# Designing a minibinder against a bacterial four-helix bundle protein

The target is a bacterial four-helix bundle protein.

Target sequence: MHLGAMHKYRSLAIWRRAHELLLVTLRATDAAYHPRSRALFDQIRRSVISVEANFVEGYALGTPLQFRRHLRIALGSAAEAECLLRAAKELGYLRPEVVQDAAGKLNEILAMLFGLLRKPLPSKS

Starting binder sequence: NLTKKERLRKLKKASYELAALQVKANGQEEEAEQLFEIAEEIVEKYADSSEEEFVEAIAKKLKPEYRKDFKEAYKDASKTQTKVMQ

All structures and binding outcomes here are computer predictions, not measurements.

## Helix 4 and the face of helix 1

Carrying V84→I, the modeled complex appears more stable than the starting design. On binder helix 4, valine reaches only target E108, while isoleucine also meets target A111 and M112. The extra carbon probably fills space against that helix. Binder L21 loses target F67 and binder Q22 loses target G115, but this becomes the running best.

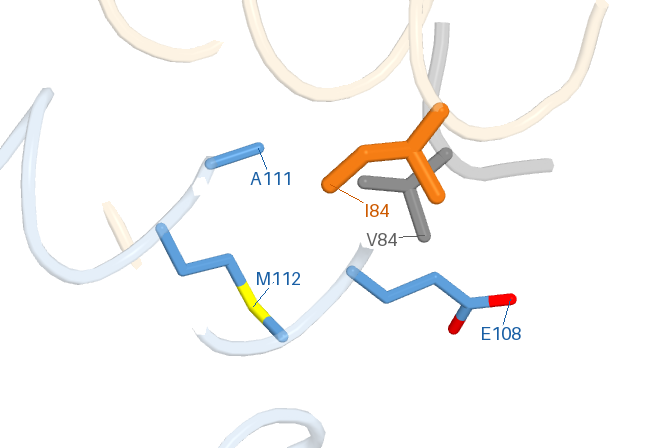
V84→I beside target E108, A111 and M112, with the old side chain gray, the new one orange and target residues blue. Here and below, any dashes link polar atoms that lie close in one sampled model; the description keeps to bonds found in a majority of the models.

L21→I/A73→K/Q81→E, compared with the running best, is predicted to reduce affinity sharply. L21, on binder helix 1, normally rests against target L12, F55 and Y59, while the other two positions contribute little direct contact. The variant has no reliable placement, so contacts cannot say which change is responsible.

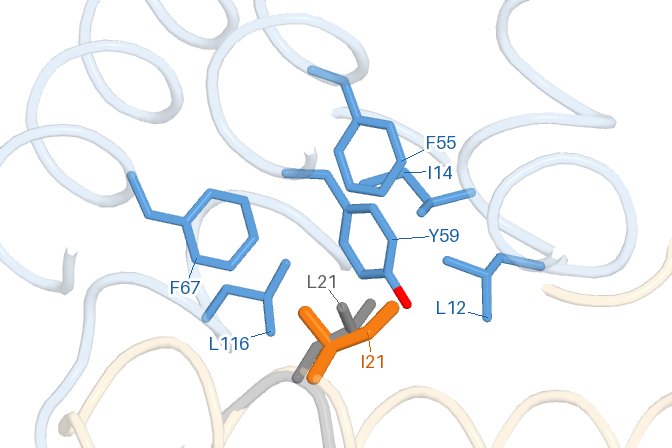
L21→I among target L12, F55, Y59 and F67.

The modeled complex suggests that L21→D/A25→H/T80→R/Q81→W greatly loosens binding, and no dependable binding mode emerges. A likely cost is putting charge on greasy surfaces: aspartate where the binder covers target L12, F55 and Y59, and arginine where it meets target A111 and M112.

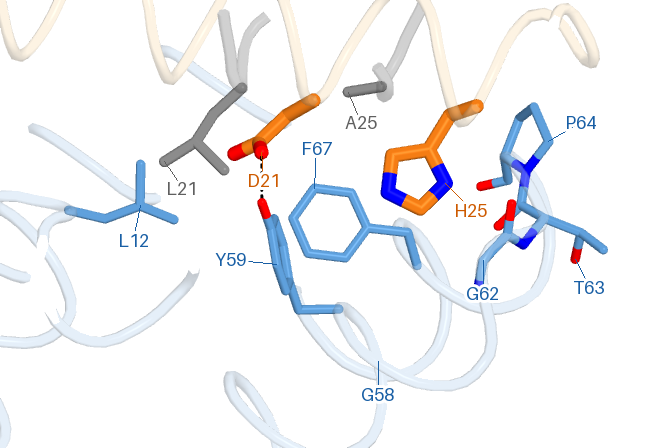
L21→D/A25→H near target L12, Y59, P64 and F67.

With A25→L/A73→K, the predicted complex appears less stable than the running best. Binder A25 touches target F67 and makes a backbone hydrogen bond to target R68. Leucine loses that bond but spreads across target F67, R68, L71 and L116, while binder K73 finds no lasting partner. The wider contact doesn't explain the loss, and the running best still carries only V84→I.

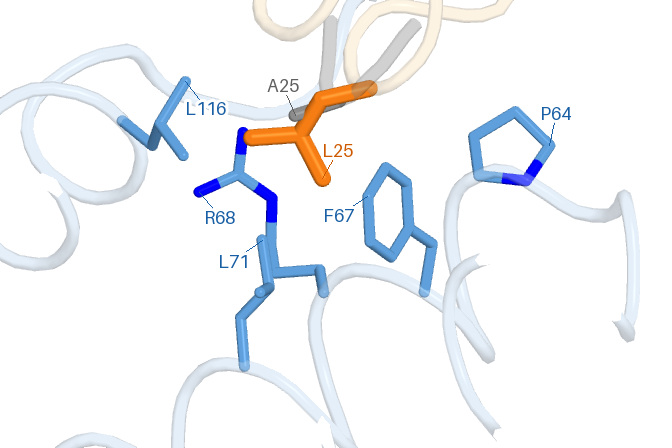
A25→L beside target F67, R68, L71 and L116.

L21→I/K24→M/A25→L/Q81→E is predicted to enhance affinity over the running best. Binder I21 keeps target F55 and trades L12 and Y59 for F67 and L116, both of which binder L25 also touches. Binder M24 lies against target Y59 and F67 as the lysine does, but without the charge. On helix 4, glutamate replaces a glancing contact with target M112 by a salt bridge to target R17.

The helix 1 changes plausibly form one continuous hydrophobic face. Three of the four changes have already appeared in losing combinations, so context seems to matter, and none can take the credit alone. All four carry forward.

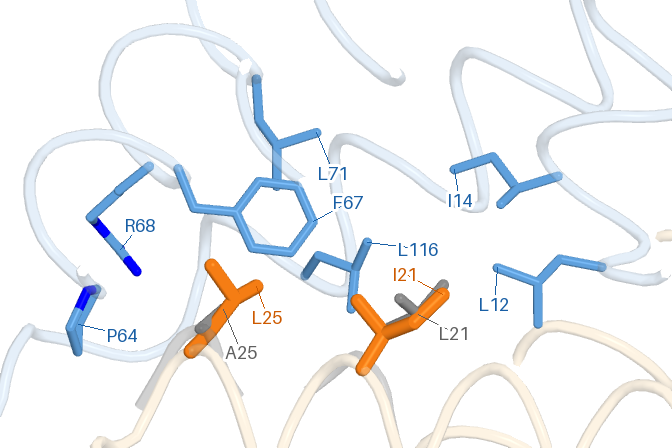
A25→L/L21→I with target L12, F67, R68, L71 and L116.

## Helix 2 and neighboring helix 1

According to the model, M24→A/E29→N/F36→I loosens binding considerably and leaves the binder's position uncertain. Alanine would give up much of methionine's reach toward target Y59 and F67. The helix 2 changes also alter side chains that touch target M1 and Y59, so several packing losses may add up.

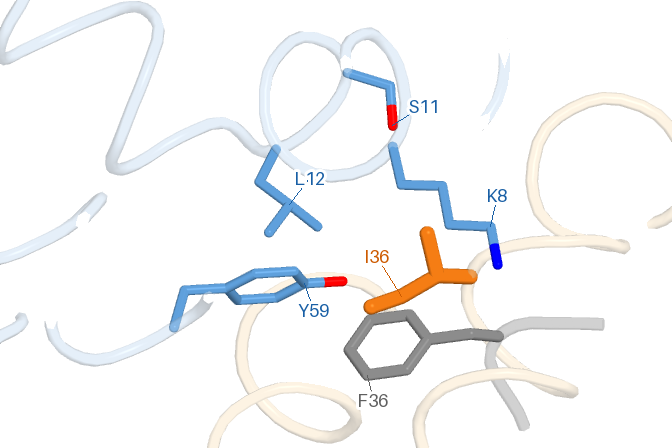
F36→I near target K8, S11, L12 and Y59.

Carrying E29→F/E33→L, the computed complex appears far less stable than the running best. Binder E29 lies against target M1 and binder E33 just grazes it. The variant cannot be placed with confidence, but these sites may be too exposed to reward hydrophobic side chains.

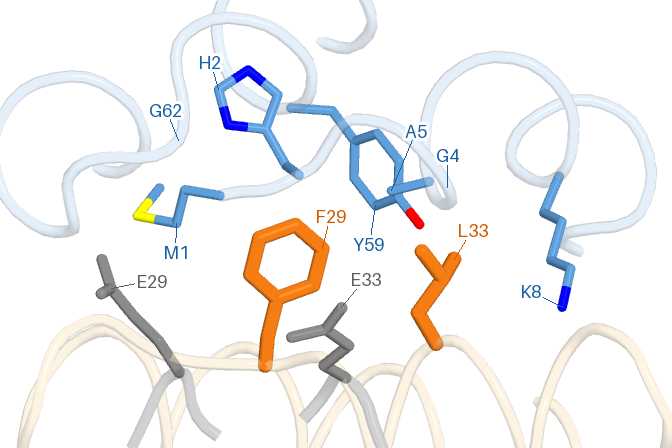
E29→F/E33→L laid onto the earlier design's pose, near target M1, H2, A5 and K8.

K13→T/L25→N/F36→L is expected to cut affinity steeply, and yields no trustworthy structure. In the running best, binder K13 hydrogen-bonds to the backbone of target S11, and binder F36 touches target Y59. Both contacts are at risk, and polar asparagine seems a poor match for leucine's site among target F67, L71 and L116.

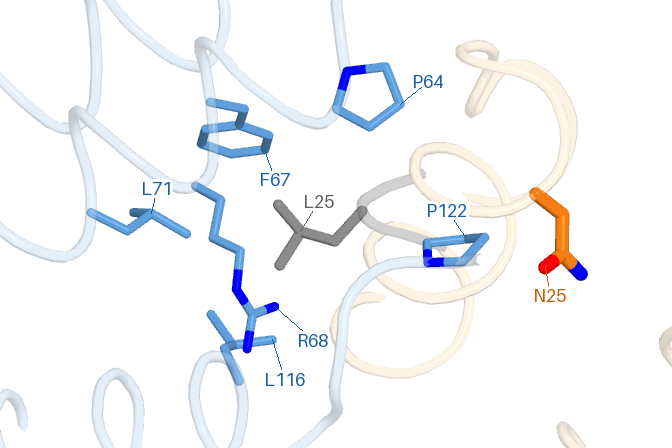
L25→N overlaid on the earlier design's pose, with target F67, R68, L71 and L116.

Modeling suggests that E17→K/L18→Y/Q22→F loosens binding severely. Binder E17 touches target L12 and hydrogen-bonds to the backbone of target A13, while binder L18 and Q22 both meet target L116. Lysine cannot accept a hydrogen bond as glutamate can, and two new rings may crowd the interface, though without a settled pose this is conjecture.

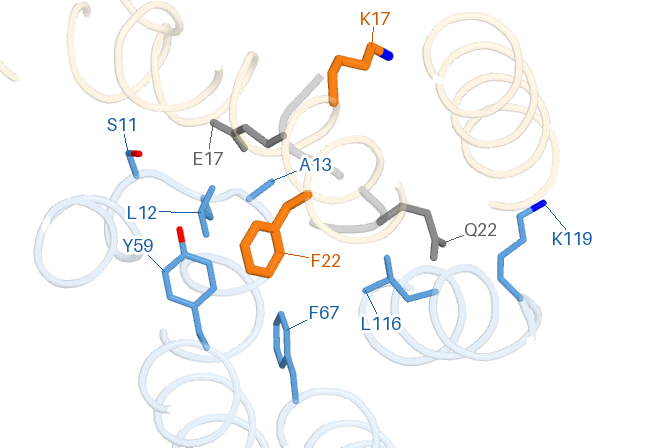
Q22→F/E17→K placed on the earlier design's pose, near target L12, A13, L116 and K119.

## Binder position 36 and the helix 4 contacts

With F36→E/A73→K/T80→I, the modeled complex appears more stable than the running best. Binder position 36 gives up target Y59 and only brushes target M1 and A5, while binder K73 has no stable contact. Binder I80 meets target A111 and M112, as threonine does. Replacing a hydroxyl with hydrocarbon may suit that nonpolar pair, but this round doesn't isolate it. All three changes carry forward.

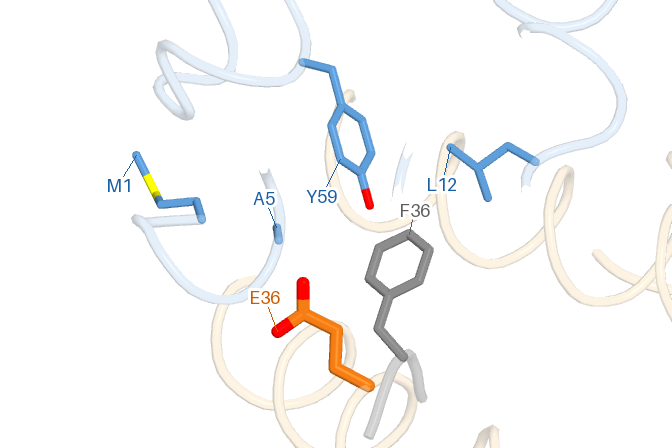
F36→E with target M1, A5, L12 and Y59.

V23→M/E36→F, compared with that new running best, is predicted to enhance affinity. The restored phenylalanine now sits against target L12, replacing glutamate's faint contacts. Binder position 23 has no consistent target contact before or after. The ring is the more obvious explanation, although methionine could act through the binder's own fold. Both are kept.

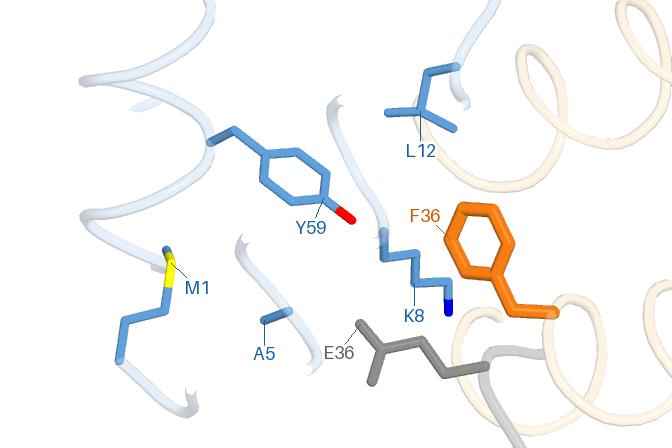
E36→F near target M1, A5, L12 and Y59.

The modeled complex suggests that F36→I alone greatly loosens binding. Isoleucine loses target L12 and finds no replacement, and a new salt bridge from binder E40 to target K8 doesn't compensate. The shorter, branched side chain probably lacks the ring's reach. Since an earlier winner carries glutamate here, the ring looks valuable in this background rather than always essential. F36 stays.

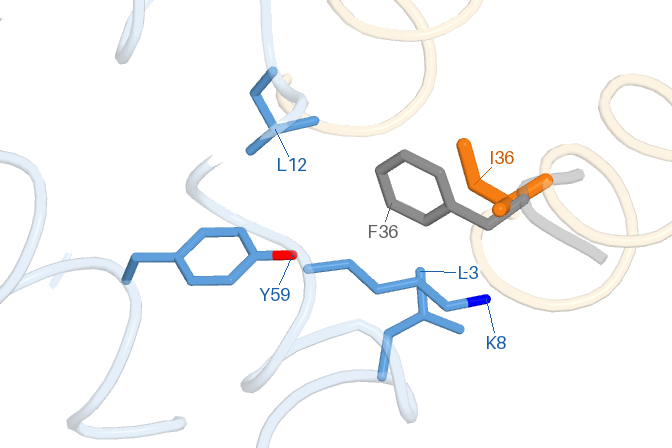
F36→I beside target L3, K8, L12 and Y59.

## The end of helix 1

Carrying L25→F/N26→E/Y74→W, the predicted complex appears much less stable than the running best. Binder F25 keeps leucine's partners and adds target L117, but binder I21 loses target F55. Binder position 26 remains marginal, and position 74 has no steady contact. The larger ring may nudge helix 1 out of its seat.

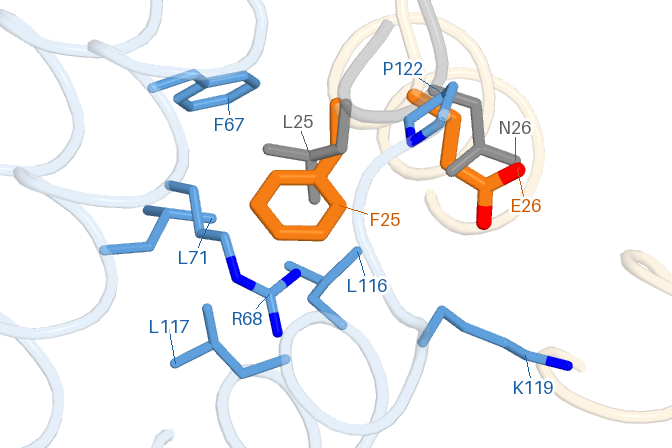
L25→F/N26→E with target F67, L71, L116, L117 and P122.

L25→F/N26→E/F36→L is predicted to reduce affinity heavily. Binder F25 again reaches target L117, and binder E26 now rests on target P122, but leucine at 36 loses target L12 just as isoleucine does. Either that loss or the pair shared with the previous round could be responsible. Touching more target residues is no guarantee of better predicted binding.

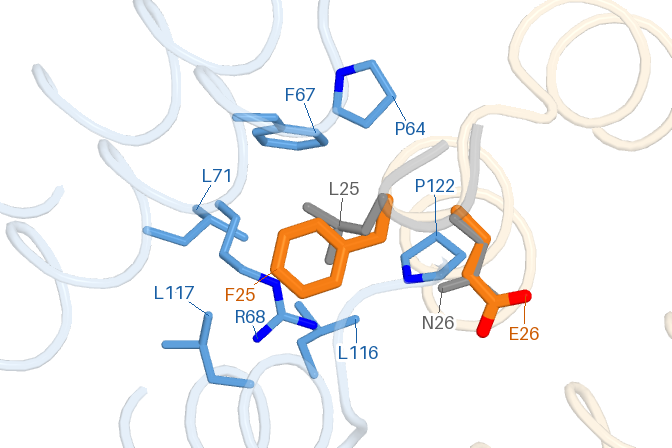
L25→F/N26→E near target P64, F67, R68, L117 and P122.

## Across helices 1, 2 and 4

In the model, K13→Y/L18→G/F36→I/M85→R loosens binding drastically, with no clear docking arrangement. The set includes F36→I, already unfavorable alone. It also removes the lysine bonded to target S11 and swaps a leucine touching target L116 for glycine, which tends to destabilize helices. Binder R85 could additionally repel target R17.

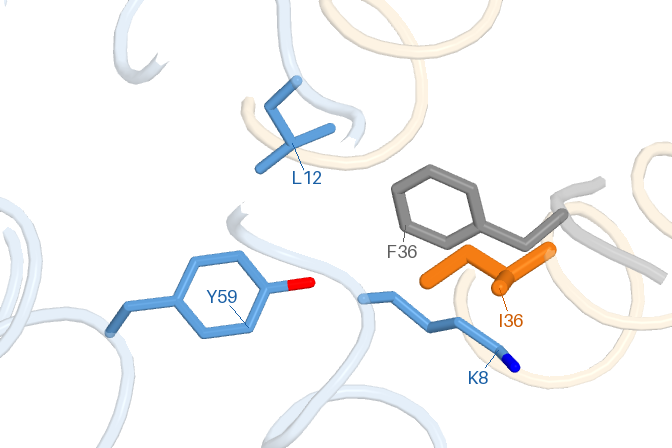
F36→I with target K8, L12 and Y59.

With A14→F/G27→L/F36→I/I84→D, the computed complex appears far less stable than the running best, and its geometry is unreliable. Binder A14 and G27 only skim target A13 and P64, and may lack room for bulk. Aspartate at 84 would put a negative charge beside target E108 and sacrifice hydrophobic contact with target A111 and M112. F36→I again obscures the individual effects.

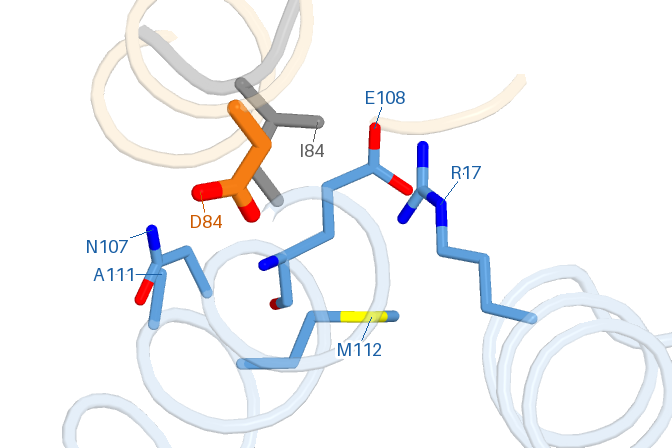
I84→D laid onto the earlier design's pose, among target R17, E108, A111 and M112.

L25→K/E81→T/I84→K is predicted to reduce affinity by a wide margin, with no convincing bound position. Two well-packed hydrophobic side chains become charged, and threonine cannot keep the salt bridge to target R17. Aspartate and lysine at binder position 84 both appear in large losses, which fits a nonpolar preference without proving it.

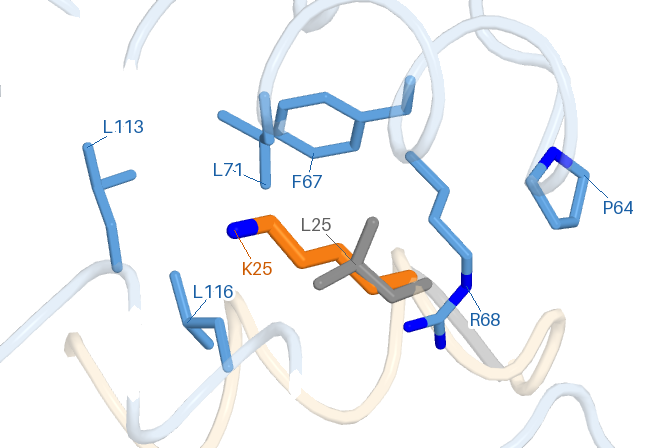
L25→K overlaid on the earlier design's pose, with target F67, R68, L71 and L116.

## The whole interface

The best design overall carries L21→I/V23→M/K24→M/A25→L/A73→K/T80→I/Q81→E/V84→I. It is predicted to bind far better than the start, and its interface is modeled with confidence.

Final binder sequence: NLTKKERLRKLKKASYELAAIQMMLNGQEEEAEQLFEIAEEIVEKYADSSEEEFVEAIAKKLKPEYRKDFKEKYKDASKIETKIMQ

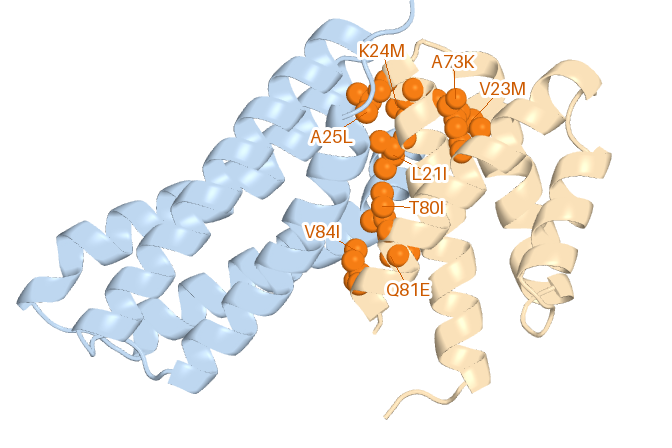
The final complex, with the target pale blue, the binder pale orange and side chains that differ from the start as orange spheres.

The predictions favor a hydrophobic, nonaromatic face on binder helix 1, where L18, I21, M24 and L25 together cover target F55, Y59, F67, L71 and L116. On helix 2 they favor phenylalanine at 36, against target L12. On helix 4 they favor isoleucines at 80 and 84 around target A111, with I84 also reaching target E108 and M112. Only positions 36 and 84 have support from single changes; the rest are best treated as combinations.

Polar contacts frame this packing. Binder K13 and E17 hydrogen-bond to the target backbone at S11 and A13, and binder D76 and E81 pair with target K119 and R17.

The predictions argue against swapping binder F36 for isoleucine. More tentatively, they disfavor leucine at 36, charges at 21, 25 or 84, aromatic bulk at 18, 22 or 25, very small residues at 18 or 24, and hydrophobic replacements for E29 and E33.